# Fitting a helical minibinder to a DUF1694 protein

How do two helices cover a surface that mixes histidines, charged side chains, hydrophobic patches and exposed loop backbone? Burying nonpolar surface generally helps, but any polar group cut off from water needs a new partner. That was the problem for a 67-residue minibinder at this site on a DUF1694 domain-containing protein from Bacillota.

Target sequence: MEKDVEQLIVKSFFEKQFQDRVLHELFSPEKRHHALNRLCHQYTKLLREKYMVEIPPPNSDPTDIYELLKRNGAEKMCYSLSYNVDIDGKKLPLHEALEHAVGFGMPSIIFCIPGQLAYFEAEQGFGSPPRFLLKRPKLEL

Starting binder: MMTDEEELKELQQWLKQQQDLLRRLQKRMKRNPHGSSRRRKKNKKLKEIIRIYIRKTIAEIEAIERR

This is the structural model for those sequences.
């Protein structure tokens, strides 16, 4: 787990009123799952809507998401904040992170460019899960 | 600062959501067994993780109720 990276994710993409609680939960091993649960059904008020860009179909294949992120400037490595314990809290290759995260059924944030770009997949309910780029201009931090 | 009552209500809401998700996932896995090997592995992993979260949530609820 890299606390500086997770702090940057939360400060970049989360609404200010939730940042302190989310960071406390993420950094507490016994409460980390609370933060991840908030992404499941509460992401519309938890994440800053103005930085969310919905990804239209075709969007269900990890390769499609990888190519989209590369077009948006993503490099080889990323950081994962995920309900999937196999990738949560890890710096890992982007393609590997997406193989685990895309279509998993529960939320992930795949942080591709510090402070600027992430992939977010919400919980799958009925049908395909909502999928977003989280994008900021690089000068707004 | 959250009261025990507020924390318990939030945990109970999450438990219900987790149990509903598990039920829907199990029904989907039973009805569509011919999915790709990759899809089946993801569904199995997801089921395992949801069960872990349910156990944690139940334990947290029980801890509050003993106070």
């Amino acid at each position: 787990m890299e606390k500086d990276v997770e702090q940057l994710i939360v400060k970049s993409f989360f609404e200010k009123q939730f940042q302190d609680r989310v960071l406390h939960e993420l950094f507490s091993p016994e409460k980390r799952h609370h933060a991840l649960n908030r992404l499941c059904h509460q992401y519309t008020k938890l994440l800053r809507e103005k930085y969310m860009v919905e990804i239209p179909p075709p969007n269900s294949d990890p390769t499609d998401i990888y190519e989209l992120l590369k077009r948006n400037g993503a490099e080889k490595m990323c950081y994962s904040l995920s309900y999937n314990v196999d990738i949560d809290g890890k710096k890992l290759p982007l393609h590997e992170a997406l193989e685990h995260a895309v279509g998993f059924g529960m939320p992930s944030i795949i942080f591709c460019i510090p402070g600027q770009l992430a992939y977010f997949e919400a919980e799958q309910g009925f049908g395909s899960p909502p999928r977003f780029l989280l994008k900021r201009p690089k000068l707004e931090l | 600062m959250m009261t025990d009552e507020e924390e318990l209500k939030e945990l109970q809401q999450w438990l219900k959501q987790q149990q509903d998700l598990l039920r829907r996932l199990q029904k989907r896995m039973k009805r569509n067994p011919h999915g790709s090997s990759r899809r089946r592995k993801k569904n199995k992993k997801l089921k395992e993780i949801i069960r872990i979260y349910i156990r944690k949530t139940i334990a947290e609820i029980e801890a509050i109720e003993r106070r």

All structures and outcomes here were predicted by a model, not measured. Each variant was built from, and compared with, the best design so far, called the parent. Mutations are always in the binder, and target residues are marked as such.

## R39→L/L46→I/Y53→N

This variant ranked far lower. In the parent, R39 hydrogen-bonded to the backbone of target G103, L46 covered target F104, G105 and M106, and Y53 lay against target H33, N37 and Y83. The variant could not be placed reliably, leaving the cause open.

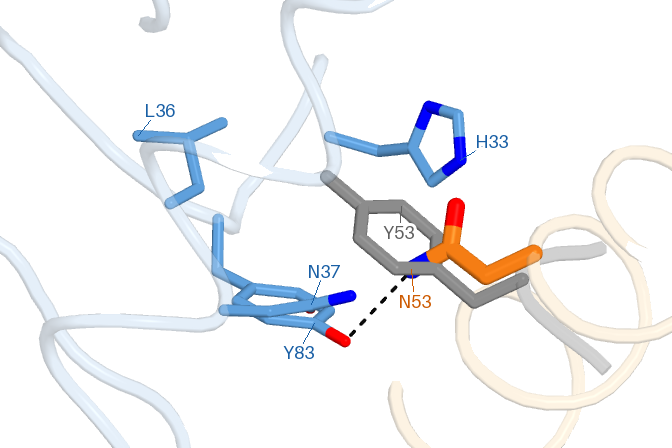
Y53→N, with the old side chain in gray, the new in orange, and target H33, L36, N37 and Y83 in blue. In every panel, a dashed line is a polar contact in that particular model; a bond that most other predictions lack is treated as absent in the text.

## L21→V/Y53→E/E60→L

The ranking fell sharply. L21 had touched target M106, and E60 had hydrogen-bonded to target H33 and H34. No dependable pose emerged, though removal of the ring at 53 was a suspect shared with the previous variant.

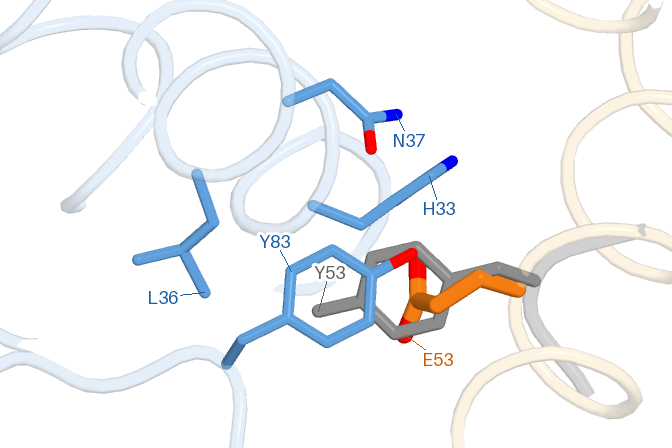
Y53→E, overlaid on the parent's pose beside target H33, L36, N37 and Y83.

## Q18→D/K56→L

This pair ranked far below the parent. Q18 had only grazed target N37 and Y83, while K56 rested on target H33. Those modest contacts did not explain the drop, and the new placement was uncertain.

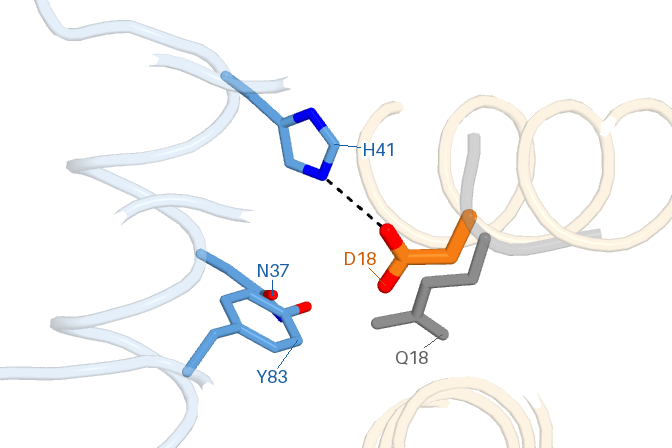
Q18→D with target N37, H41 and Y83.

## L21→S/Y53→F

This variant ranked higher and became the parent. S21 exchanged packing on target M106 for a hydrogen bond to target E123. F53 kept target H33 and Y83 but touched L36 in place of N37, suggesting that a ring without the hydroxyl suited this spot. Either mutation could have supplied the gain.

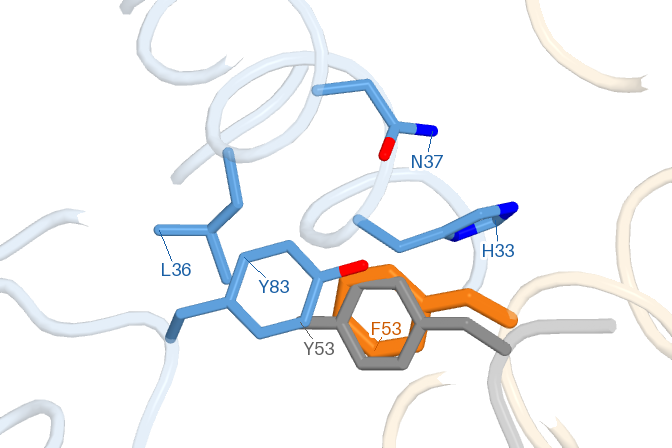
Y53→F among target H33, L36, N37 and Y83.

## Q18→I/T57→S

These mutations ranked far lower. Isoleucine could not reproduce the hydrogen bond Q18 now made to target N37, whereas T57 had hardly met target H33. That bond may have mattered, but there was no trustworthy pose to check.

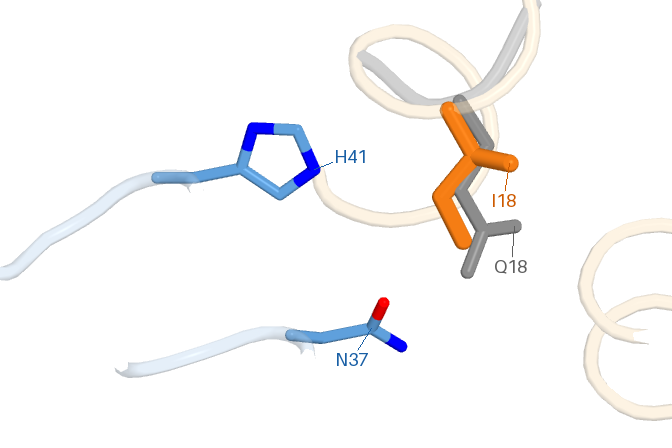
Q18→I, superimposed on the parent's pose near target N37 and H41.

## R31→A/E48→R/K56→R

The ranking rose, and all three mutations were carried forward. R56 lay on target H33 as lysine had, and positions 31 and 48 had no lasting contact before or after. The benefit may have been indirect: Q17 gained hydrogen bonds to target Q42 and the N37 backbone, and T57 replaced E60 in bonding to target H33.

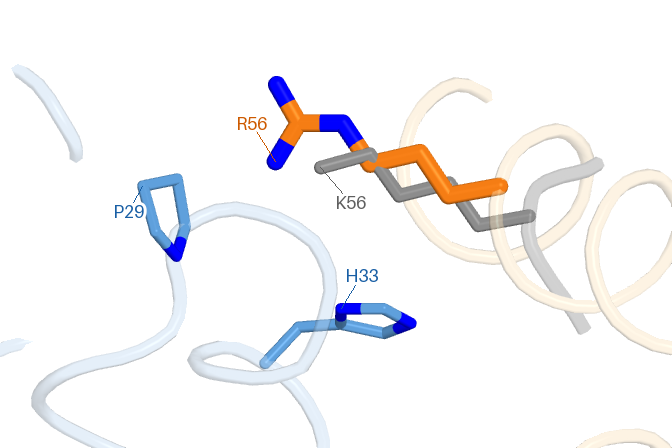
K56→R beside target P29 and H33.

## S21→T/R24→Y/E60→Q

This combination ranked much lower. In the parent, S21 and R24 both engaged target E123, and E60 paired with target K31. Removing two salt-bridging charges could have contributed, although the variant's pose was too uncertain to tell.

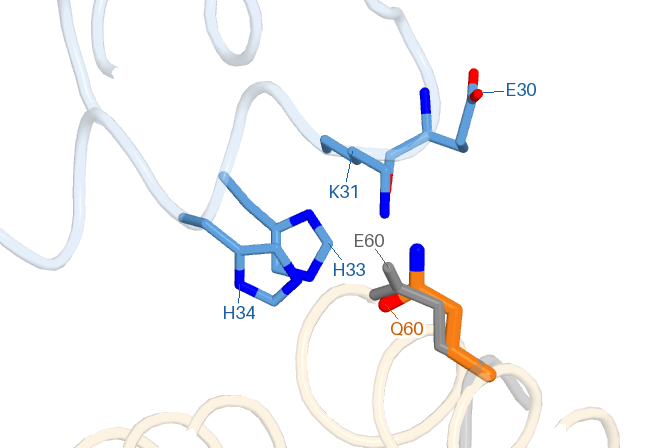
E60→Q, laid onto the parent's pose with target E30, K31, H33 and H34.

## Q18→F/F53→N/E60→V

A steep drop in rank followed. F18 found packing on target N37, H41 and M106, but N53 only skimmed the surface its ring had covered, and V60 lost the polar links to target K31 and H34. The new ring apparently could not compensate.

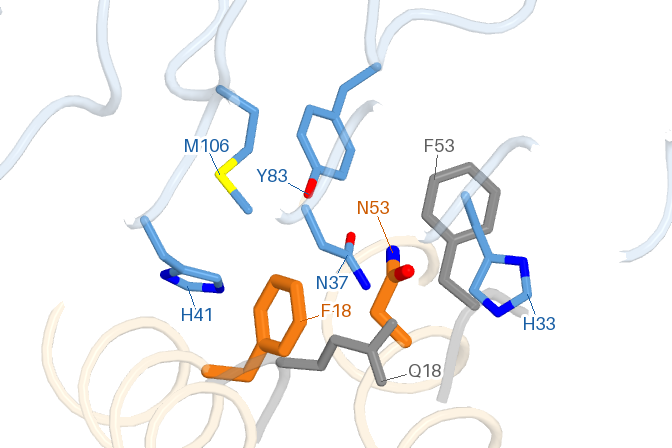
Q18→F/F53→N with target H33, N37, H41, Y83 and M106.

## W14→F/R38→Y/K45→R

This variant ranked lower. F14 still covered target H34 and R38, but binder Y38 replaced a salt bridge to target E99 with a hydrogen bond to its backbone. R45 kept the pairing with target D86 while losing target F104. Any of these differences could have been costly.

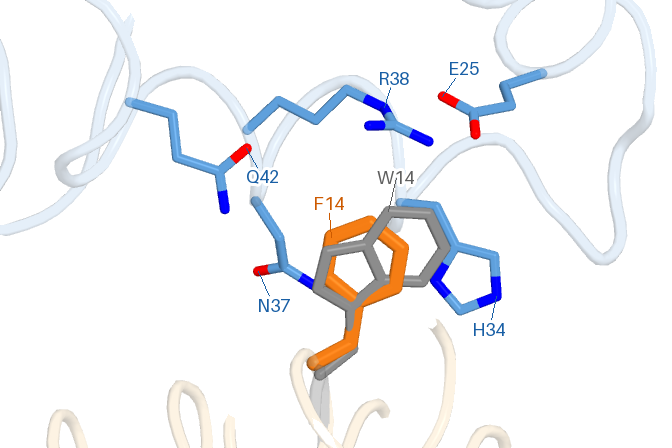
W14→F near target E25, H34, N37, R38 and Q42.

## W14→N/I49→L/I50→L

The result ranked below the parent. N14 hydrogen-bonded to target H34 but no longer reached target R38. L49 retained target V85 and gave up Y83 and F104, although L50 picked up target Y83. Reduced packing on both helices was a plausible cause.

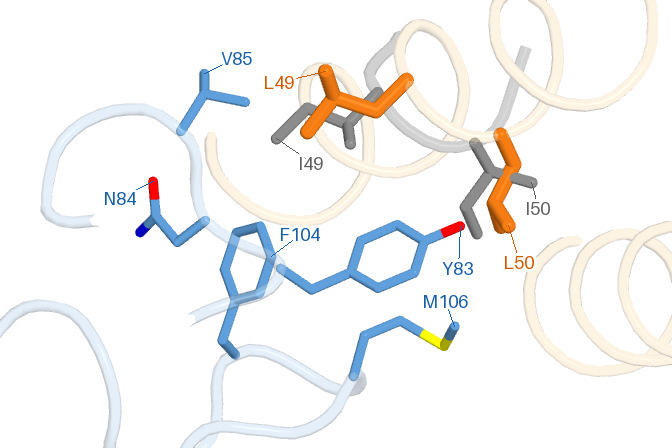
I49→L/I50→L against target Y83, N84, V85, F104 and M106.

## K27→Y/F53→V/E60→H

The rank was essentially unchanged, so the parent stayed. V53 and H60 lost steady contact with the target, while Y27 settled on target V85. Because the binder adopted a different pose, this tie said little about the need for F53 in the original one.

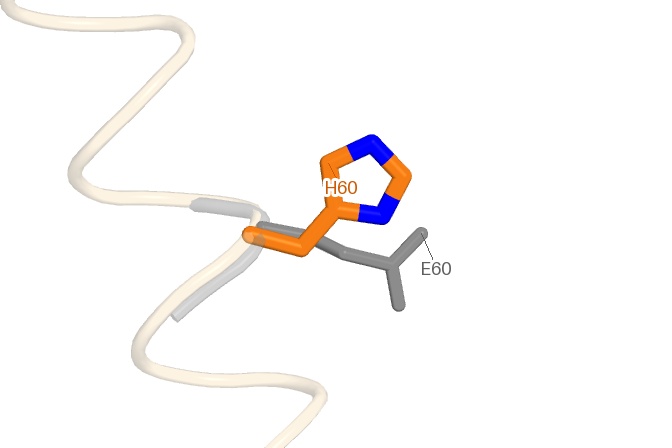
E60→H, with the old binder laid onto the new pose and no target residue close enough to draw.

## I49→S/R66→A

This pair ranked about level with the parent and was not kept. S49 traded packing on target V85 and F104 for hydrogen bonds to the backbone of target Y83 and V85, seemingly an even exchange. Position 66 made no steady contact either way.

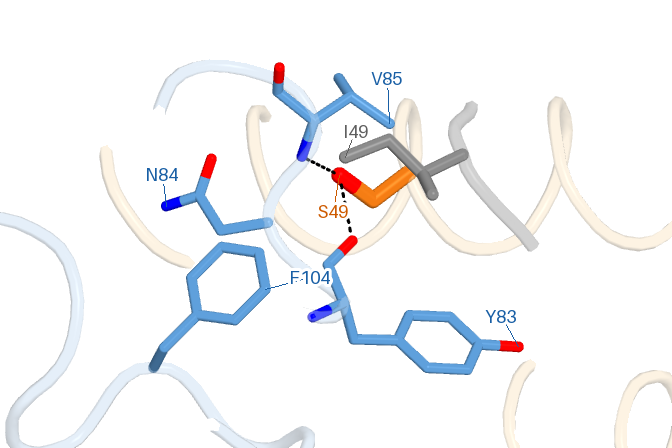
I49→S beside target Y83, N84, V85 and F104.

## R24→N/L46→Y

The variant ranked far lower. N24 lost arginine's salt bridge to target E123 and hydrogen bond to target H41. Y46 touched target F104, G105 and M106 just as leucine had, though its bulk may have fitted that loop poorly. The two effects could not be separated.

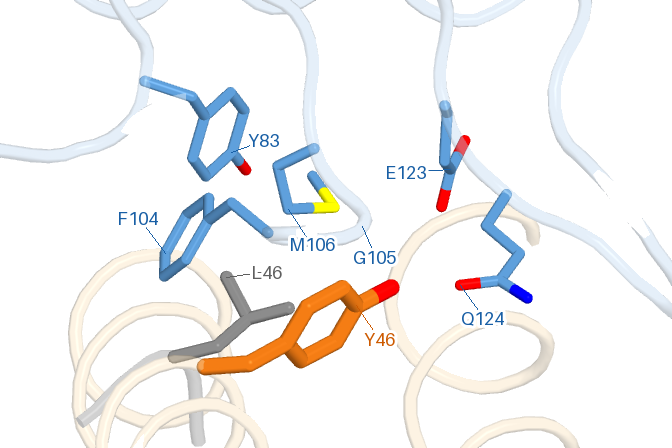
L46→Y with target Y83, F104, G105, M106, E123 and Q124.

## R24→D/I50→V

Here the ranking dropped a long way. D24 had no steady partner, V50 only brushed target Y83 and M106, and the pose shifted. A carboxylate placed where arginine had paired with target E123 may have been repelled.

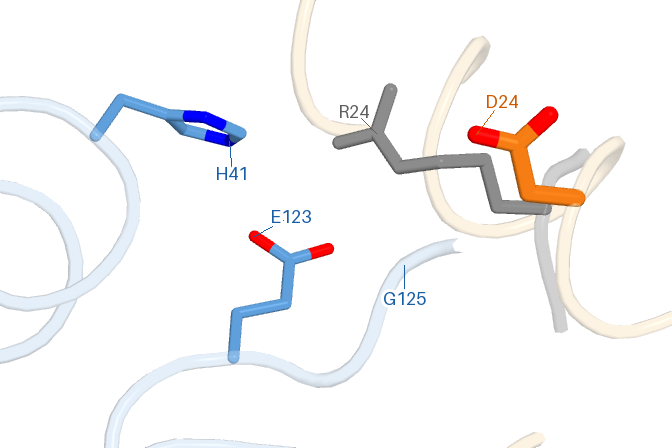
R24→D near target H41, E123 and G125.

## Q18→D/L46→A/I49→S

This trio ranked higher and became the parent. Where Q18 had made only glancing contact, D18 hydrogen-bonded to target N37, H41 and Y83. A46 kept only target F104, S49 bonded to the backbone of target Y83 and V85, and binder I50 and I52 gained packing on target M106 and V85, respectively.

Q18→D had earlier appeared in a large loss, and I49→S in a tie, so context evidently mattered. Perhaps the smaller side chains at 46 and 49 let the helices settle where aspartate could satisfy its partners.

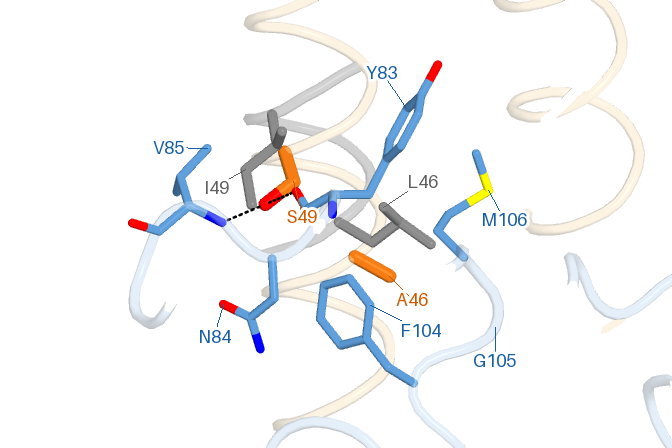
L46→A/I49→S against target Y83, N84, V85, F104, G105 and M106.

## R24→K/E60→N

The rank hardly moved, and the parent was retained. K24 lost the salt bridge to target E123, while N60 kept a hydrogen bond to target H33 and exchanged target H34 for the E30 backbone. The salt bridge therefore seemed dispensable here, at least with position 24 still positive.

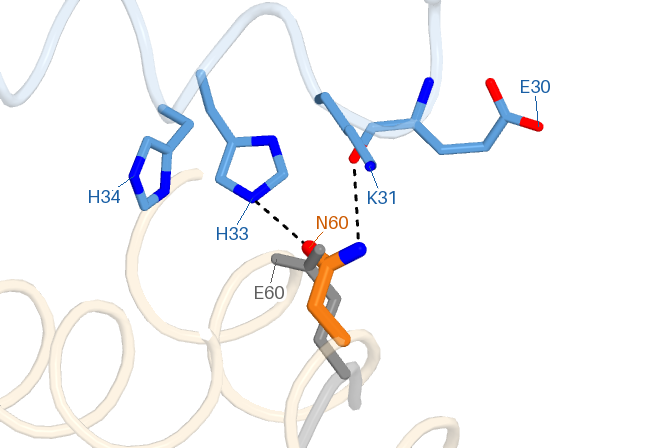
E60→N among target E30, K31, H33 and H34.

## Q19→R/K44→R/R56→L

This variant roughly tied with the parent and was set aside. Positions 19 and 44 stayed without steady partners, and L56 rested on target H33 as arginine had. That contact apparently needed no positive charge in this background.

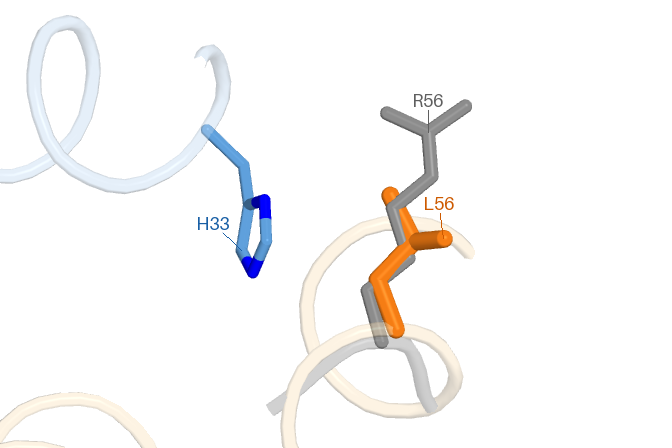
R56→L beside target H33.

## E10→D/T57→V/E60→D

These mutations ranked higher and were kept. D10 preserved the salt bridge to target R38, D60 preserved the hydrogen bonds to target H33 and H34, and V57 remained marginal. Binder W14 and Q17 gained hydrogen bonds to target Q42. Shorter acids may have held the same partners with less flexibility to lose, but no mutation was tested alone.

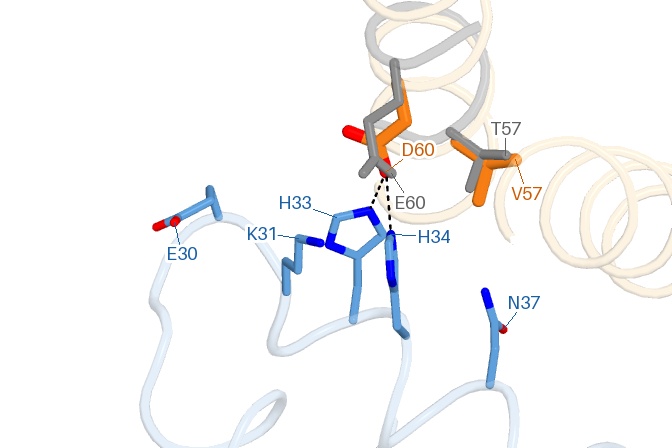
T57→V/E60→D with target E30, K31, H33, H34 and N37.

## What the predictions favor

That last variant was the best overall, ranking far higher than the start with a confidently predicted interface.

Final binder: MMTDEEELKDLQQWLKQDQDSLRRLQKRMKANPHGSSRRRKKNKKAKRSIRIFIRRVIADIEAIERR

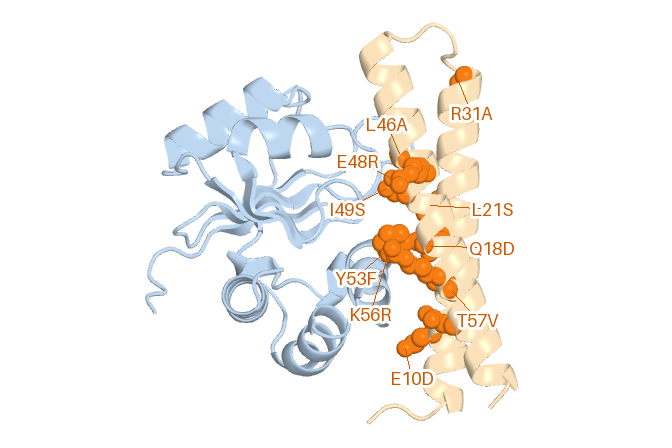
The whole final complex, with the target pale blue, the binder pale orange and side chains changed from the start as orange spheres.

In this pose, the predictions favor aromatic packing from both helices: W14 over target H34, N37 and R38, and F53 against target H33, L36 and Y83. They also favor D18, A46 and S49 as a set, with short polar side chains bonding to target N37, H41, Y83 and the V85 backbone, and binder I50 and I52 adding hydrophobic cover.

Around that core, the favored design places short acids at 10 and 60, facing target R38 and the H33/H34 pair. Binder S21 hydrogen-bonds to target E123, and arginines at binder positions 24, 38 and 48 meet target E123, E99 and D86, respectively.

The predictions argue against asparagine or glutamate at 53, hydrophobic residues at 18, smaller residues at 14, tyrosine at 46 and loss of the positive charge at 24. Each warning is an inference from combined mutations, and a mutation seen in a low-ranking variant can still be worth trying with different neighbors.